The binder, a nanobody, covered a mostly helical surface of its target, where nonpolar side chains lay among charged ones and a short loop offered exposed backbone. The target was an HTH araC/xylS-type domain-containing protein from Paenibacillus sp. Leaf72.

Target sequence: MGKIFQLQTREEIIHWFESKLFGPIIKLLSDNSKIQYVKIADRLMNMIHEQYDQEITLELYSKILNYHPVYLSRIFKREIGISFSDYLTDYRMKIAKVMLETTI

Starting binder: QVQLQESGGGLVQPGGSLRLSCAASGSVSSILPVGWYRQPPGKQREWVATILDSGRINYADSVKGRFAISRDNAKNTVYLQMNDLKPEDTAVYYCNAYWIGGPSWGQGTQVTVSS

This is the structural model for those sequences.
């Protein structure tokens, strides 16, 4: 019973290798999956905007969304144009600047 | 709430240039991260370029060296200078700004590069 989580972690690692080995083929087929990429990017953006003041990572969101962290990282950069961590840092700094400007 | 309006599209010959504008209005006391996107005929929308509040810039590989994104903070406007245009650049171009209230999309501006 307690080894189910170890199997899931191993399976996630296997998925990561499979996606990297088949990357060129998946790229050719991904044009038909772009609607899902937009939905995933939007969910990540909404989660950032709602939870920026908390400890958040792609690993946390990978568990919530049931995707591998590397996949989420690639989708975010493809759709937003910068990495998840860089966007989160910039968003936090923007919010802090806005709060200072409105507080006096 | 941020509202965006794209402009500057048109018909141009291959090798030509256009400058797109993304004017932001509403609650825009701070600079927003802005992304340019395009939707070619019969294809899904794809990312083109991004400029962050910090001034950090990135481009899609297909447009590097030909397109330049810039910002005029006084006008709350982000520009996309498109040089050496190719027929594959034909698309409806959209800007998107992610802000506290969530993403906001405009109606787009058509760019057509005739071959």
């Amino acid at each position: 019973m307690g080894k189910i989580f170890q199997l899931q972690t191993r399976e996630e690692i296997i998925h990561w290798f499979e996606s990297k080995l088949f990357g060129p083929i998946i790229k050719l087929l991904s044009d038909n999956s772009k609607i899902q990429y937009v939905k995933i990017a939007d969910r990540l953006m909404n989660m950032i905007h709602e939870q920026y003041d908390q400890e958040i990572t792609l690993e946390l969101y990978s568990k919530i969304l049931n995707y591998h962290p590397v996949y989420l990282s690639r989708i975010f950069k493809r759709e937003i144009g910068i990495s998840f961590s860089d966007y989160l840092t910039d968003y936090r700094m923007k919010i802090a600047k806005v709060m200072l400007e409105t507080t006096i | 709430q941020v509202q965006l309006q794209e402009s500057g599209g048109g018909l141009v010959q291959p090798g030509g240039s256009l400058r797109l504008s993304c004017a932001a209005s509403g609650s825009v006391s701070s600079i927003l991260p802005v992304g340019w996107y395009r939707q070619p005929p019969g294809k899904q929308r794809e990312w083109v370029a991004t400029i962050l509040d910090s001034g950090r810039i990135n481009y899609a590989d297909s447009v590097k060296g030909r397109f330049a994104i810039s910002r005029d903070n006084a006008k709350n406007t982000v520009y996309l200078q498109m040089n050496d245009l190719k027929p594959e650049d034909t698309a409806v171009y959209y800007c998107n700004a992610y802000w506290i209230g969530g993403p906001s999309w405009g109606q787009g501006t058509q760019v057509t590069v005739s071959s």

All structures and binding outcomes were computed, not measured in the lab. Each design was compared with its parent, the best design up to that point.

## Design 1: Ser54Gly

Ser54Gly was a predicted loss for binding. In the binder's CDR2 loop, Ser54 had hydrogen-bonded to target Asp90, and with glycine no reliable pose emerged. Losing the hydroxyl or loosening the loop may have been responsible.

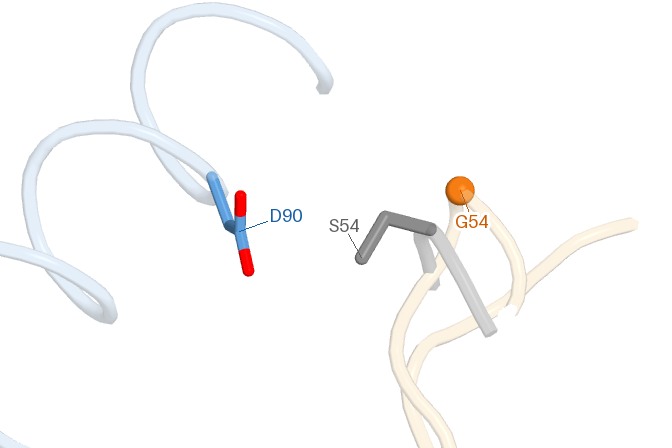
Ser54Gly near target Asp90, with the old side chain gray, the new one orange and target residues blue. These views use one predicted model apiece and draw its polar contacts as dashes; only those that persist from model to model count as bonds in the text.

## Design 2: Ile100Leu

Ile100Leu left the binder about as tight a partner in the prediction. In CDR3, Ile100 had only grazed target Tyr91, and leucine found no lasting contact, which may explain the indifference. The parent was kept.

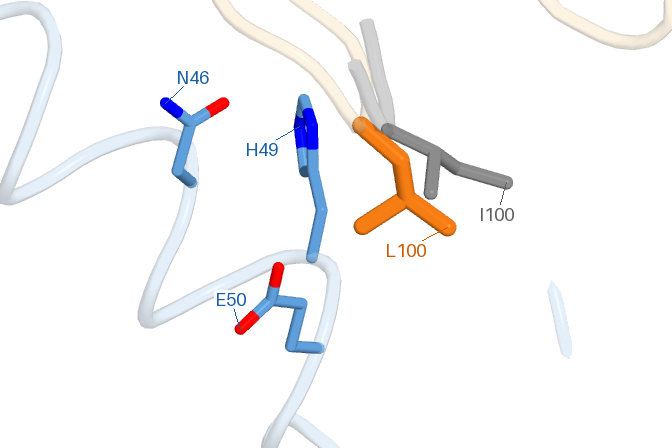
Ile100Leu near target Asn46, His49 and Glu50, with the old binder overlaid on the new pose.

## Design 3: Asp53Asn

Asp53Asn decreased predicted affinity relative to the parent. Asp53 in CDR2 had rested against target Lys94, whereas the asparagine variant could not be placed with confidence. The two side chains are similar in size, so the negative charge probably mattered.

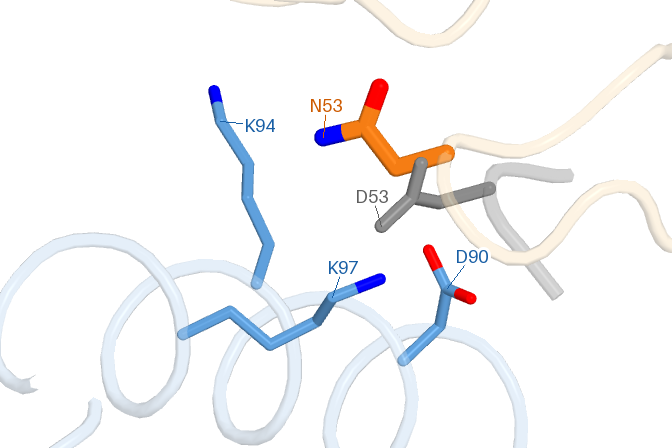
Asp53Asn near target Asp90, Lys94 and Lys97.

## Design 4: Thr50Ser

With Thr50Ser introduced, modelled affinity fell. Thr50 in CDR2 had hydrogen-bonded to the backbone of target Ile80. Serine retained a hydroxyl yet gave no dependable pose, suggesting that threonine's methyl group oriented the bond or filled space beside it.

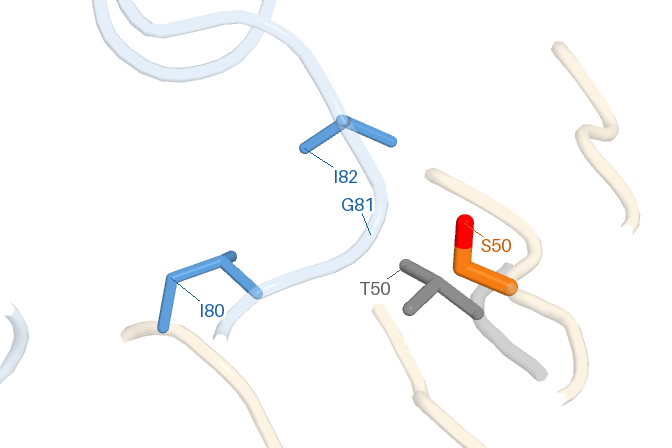
Thr50Ser near target Ile80, Gly81 and Ile82.

## Design 5: Tyr98Phe+Trp99Tyr

The binder bearing Tyr98Phe+Trp99Tyr outperformed the parent in the prediction and took its place. In CDR3, Phe98 kept tyrosine's packing against target Met45 and Ile80 and added Asp42. Binder Trp99 had only brushed target His49, Tyr91 and Lys94. Its replacement lay against target Met45, Asn46 and His49, hydrogen-bonding to Tyr87 and, through its own backbone, to Asp42.

The binder also shifted, and its Leu52 lost packing with target Ile82 and Asp90. Neither replacement could be credited alone.

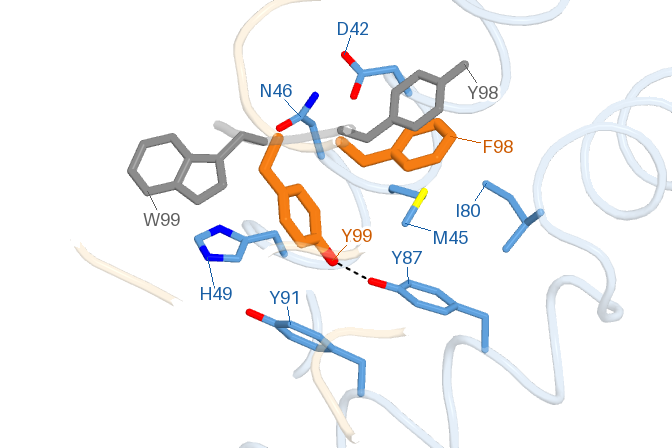
Tyr98Phe+Trp99Tyr near target Asp42, Met45, His49, Ile80 and Tyr87, with the old binder overlaid on the new pose.

## Design 6: Pro33Tyr

With Pro33Tyr, predicted binding deteriorated. Pro33 in CDR1 had sat against target Met45, while tyrosine reached target Ile82, Tyr87 and Asp90. The pose moved and binder Ser54 lost its hydrogen bond to target Asp90, so the large ring may have displaced CDR2.

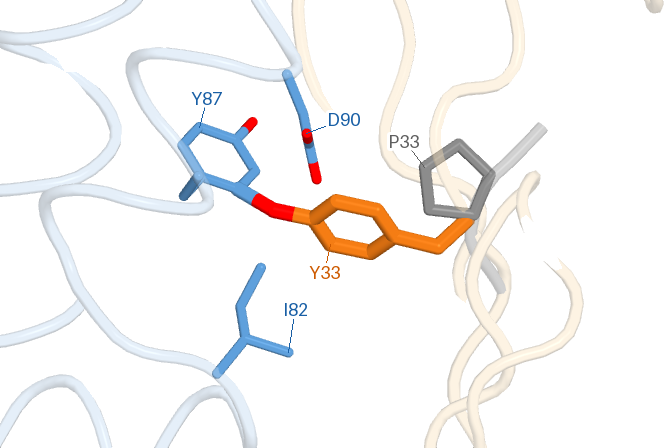
Pro33Tyr near target Ile82, Tyr87 and Asp90, with the old binder overlaid on the new pose.

## Design 7: Tyr99Val

Tyr99Val was a loss for computed binding. Valine only skimmed target Asp42 and Asn46, giving up tyrosine's packing and its hydrogen bonds to target Asp42 and Tyr87. It was probably too short to replace an aromatic ring.

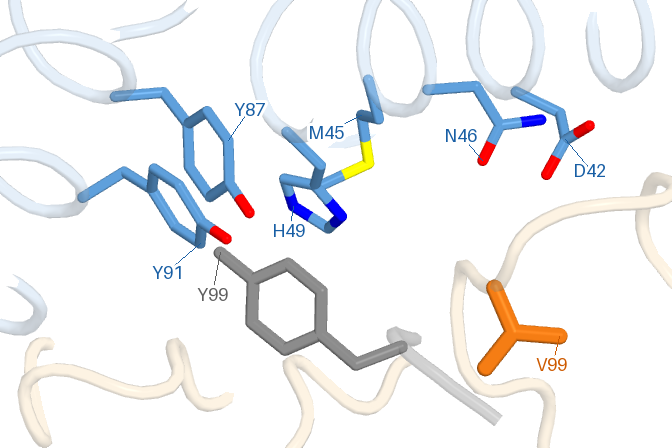
Tyr99Val near target Asp42, Met45, Asn46, His49 and Tyr87.

## Design 8: Arg56Ile

Arg56Ile made the binder a tighter predicted partner and was carried forward. Arg56 in CDR2 had leaned on target Ile82, whereas isoleucine made only glancing contact with Ile82 and Asp86. As the binder repositioned, its Thr50 and Leu52 settled against target Ile82, and its framework Trp47 hydrogen-bonded to the backbone of target Ile80. The shorter side chain may have let these neighbours fit the target loop better.

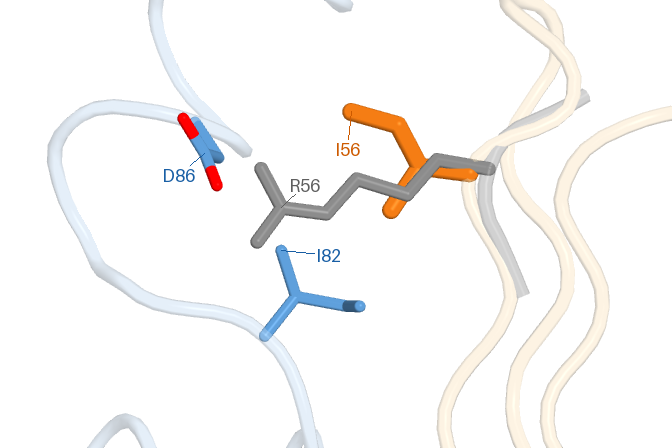
Arg56Ile near target Ile82 and Asp86, with the old binder overlaid on the new pose.

## Design 9: Thr50Gln+Asp53Glu

Thr50Gln+Asp53Glu sharply decreased predicted affinity. Binder Thr50 had bonded to the backbone of target Ile80 and packed against Ile82. Binder Asp53 had made a salt bridge to target Lys94 and a backbone hydrogen bond to Asp90. No credible pose remained. Both side chains grew longer and may have overrun a close fit, but their effects could not be separated.

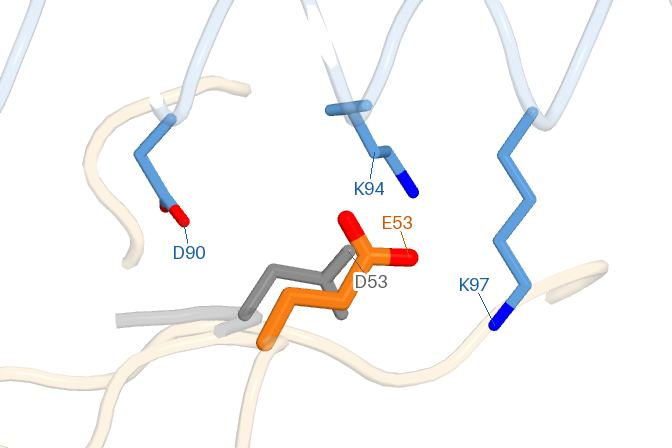
Asp53Glu near target Asp90, Lys94 and Lys97.

## Design 10: Phe98Trp

With Phe98Trp introduced, expected affinity fell. Binder Phe98 had contacted target Ile80 and Tyr87, and tryptophan kept only Ile80. The pose changed, parting framework Trp47 from target Ile80 and framework Gln44 from target Lys34. The bigger ring may have levered the framework away.

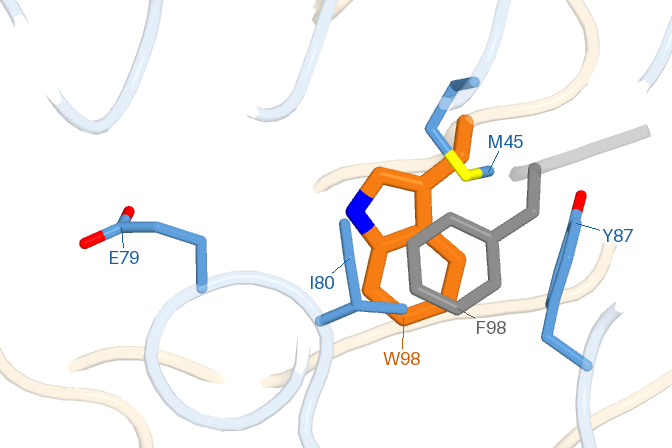
Phe98Trp near target Met45, Glu79, Ile80 and Tyr87.

## Design 11: Pro33Tyr

The binder bearing Pro33Tyr, now alongside Ile56, was predicted to underperform its parent by a wide margin. Proline had held no steady contact, while tyrosine pressed against target Ile82, Tyr87 and Asp90 and hydrogen-bonded to Asp90. In the altered pose, binder Trp47 lost its bond to target Ile80, and binder Thr50 and Leu52 came off target Ile82 and Asp90, respectively. The new contacts apparently cost more than they supplied.

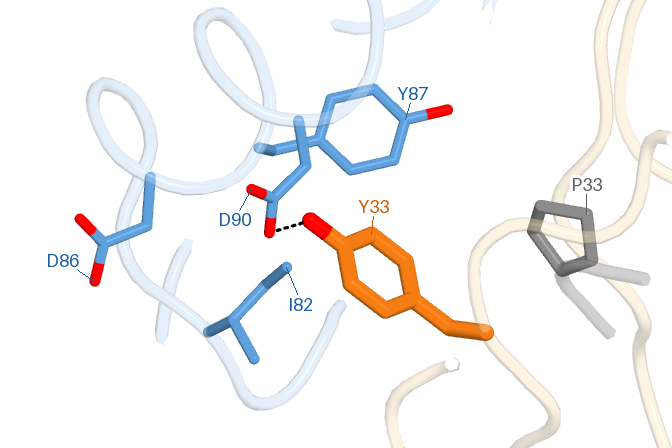
Pro33Tyr near target Ile82, Asp86, Tyr87 and Asp90.

## Design 12: Ile56Ala

With Ile56Ala, modelled binding deteriorated. Alanine lost isoleucine's light touch on target Ile82 and Asp86. Such faint contacts explained little, although isoleucine's advantage over both arginine and alanine suggested a preference for moderate nonpolar bulk.

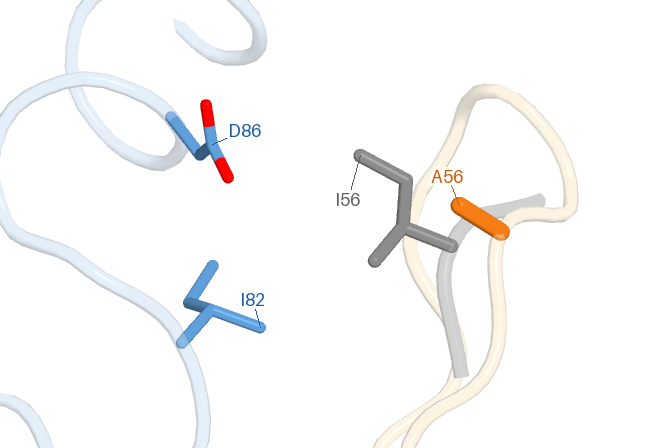
Ile56Ala near target Ile82 and Asp86.

## Design 13: Leu52Tyr

Leu52Tyr was a large predicted loss for binding. Leu52 in CDR2 had nestled against target Ile82 and Asp90, and the tyrosine variant found no trustworthy placement. There was probably too little room for a long, rigid ring.

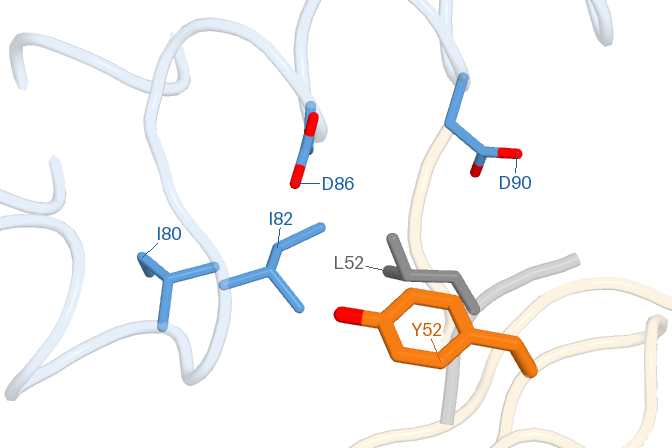
Leu52Tyr near target Ile80, Ile82, Asp86 and Asp90.

## Design 14: Leu32Ala

Leu32Ala gave the target a tighter predicted partner, which became the parent. Leu32 in CDR1 had scarcely reached target Lys94, and alanine made no persistent contact. Elsewhere, binder Gln44 gained a hydrogen bond to target Asp31, while binder Tyr99 lost contacts with target Tyr87 and Asp90. These exchanges did not clearly explain the gain.

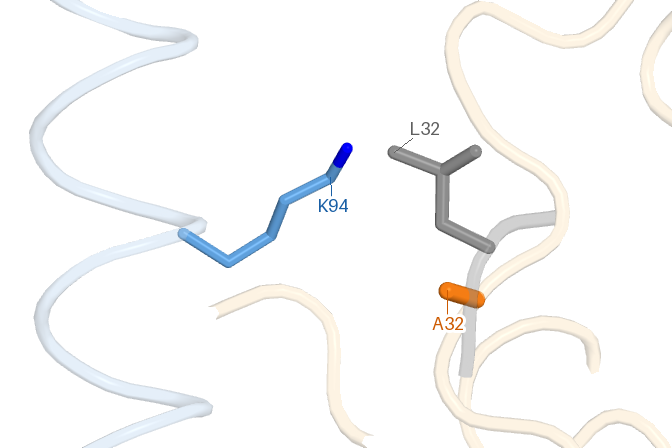
Leu32Ala near target Lys94.

## Design 15: Phe98Trp

Phe98Trp, now on the Ala32 parent, again decreased computed affinity. Both rings packed against target Met45, Ile80 and Tyr87. Binder Pro33 gained contact with target Tyr87, but binder Gln44 lost its bond to target Asp31. As before, the extra bulk may have disturbed the framework's fit.

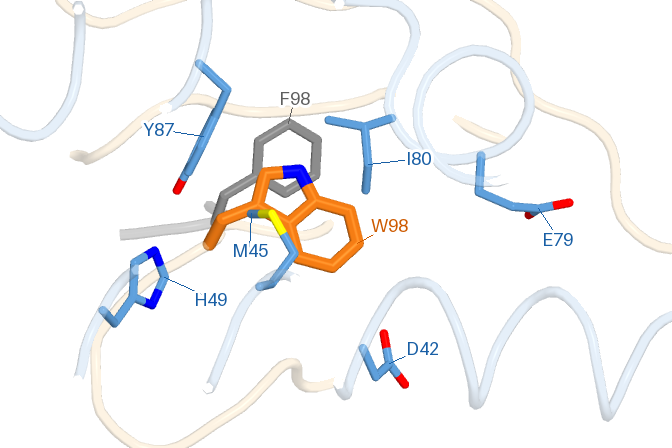
Phe98Trp near target Asp42, Met45, Ile80 and Tyr87.

## Design 16: Tyr99Trp

With Tyr99Trp introduced, predicted affinity rose, and the replacement was kept. Binder Tyr99 had by then come to lie against target Tyr91. Tryptophan instead met target Lys94, perhaps covering the nonpolar stem of that side chain, and binder Pro33 gained packing with target Tyr87. This restored the starting residue, so Tyr99 was unnecessary in this background, whatever it had contributed earlier.

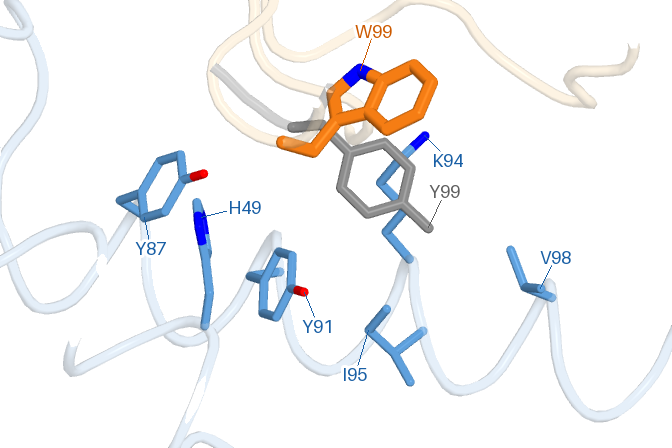
Tyr99Trp near target His49, Tyr87, Tyr91 and Lys94.

## What the predictions favored

Design 16 was the best overall. It carried Leu32Ala+Arg56Ile+Tyr98Phe and was predicted to bind far better than the starting binder.

Final binder: QVQLQESGGGLVQPGGSLRLSCAASGSVSSIAPVGWYRQPPGKQREWVATILDSGIINYADSVKGRFAISRDNAKNTVYLQMNDLKPEDTAVYYCNAFWIGGPSWGQGTQVTVSS

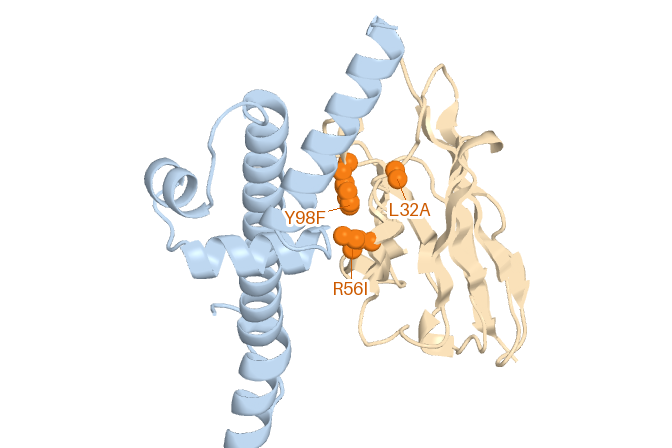
The final complex, with the target pale blue, the binder pale orange and the side chains of Leu32Ala, Arg56Ile and Tyr98Phe as orange spheres.

The predictions favored a closely fitted CDR2. That meant threonine at 50 for the backbone of target Ile80, leucine at 52 against target Ile82 and Asp90, aspartate at 53 for salt bridges to target Lys94 and Lys97, and serine at 54 to bond with target Asp90. Binder Tyr37, Trp47 and Asn58 hydrogen-bonded to the target backbone from Glu79 to Gly81, though none was varied.

In CDR3, they favored phenylalanine at 98 on the nonpolar patch of target Met45, Ile80 and Tyr87, and an aromatic residue at 99, with tryptophan preferred in the final setting. At the binder's margins, alanine suited position 32 and isoleucine suited 56.

They disfavored added bulk (tyrosine at binder position 33 or 52, tryptophan at 98, or lengthening 50 and 53 together), removing the charge at 53, and trimming to serine at 50, glycine at 54, alanine at 56 or valine at 99.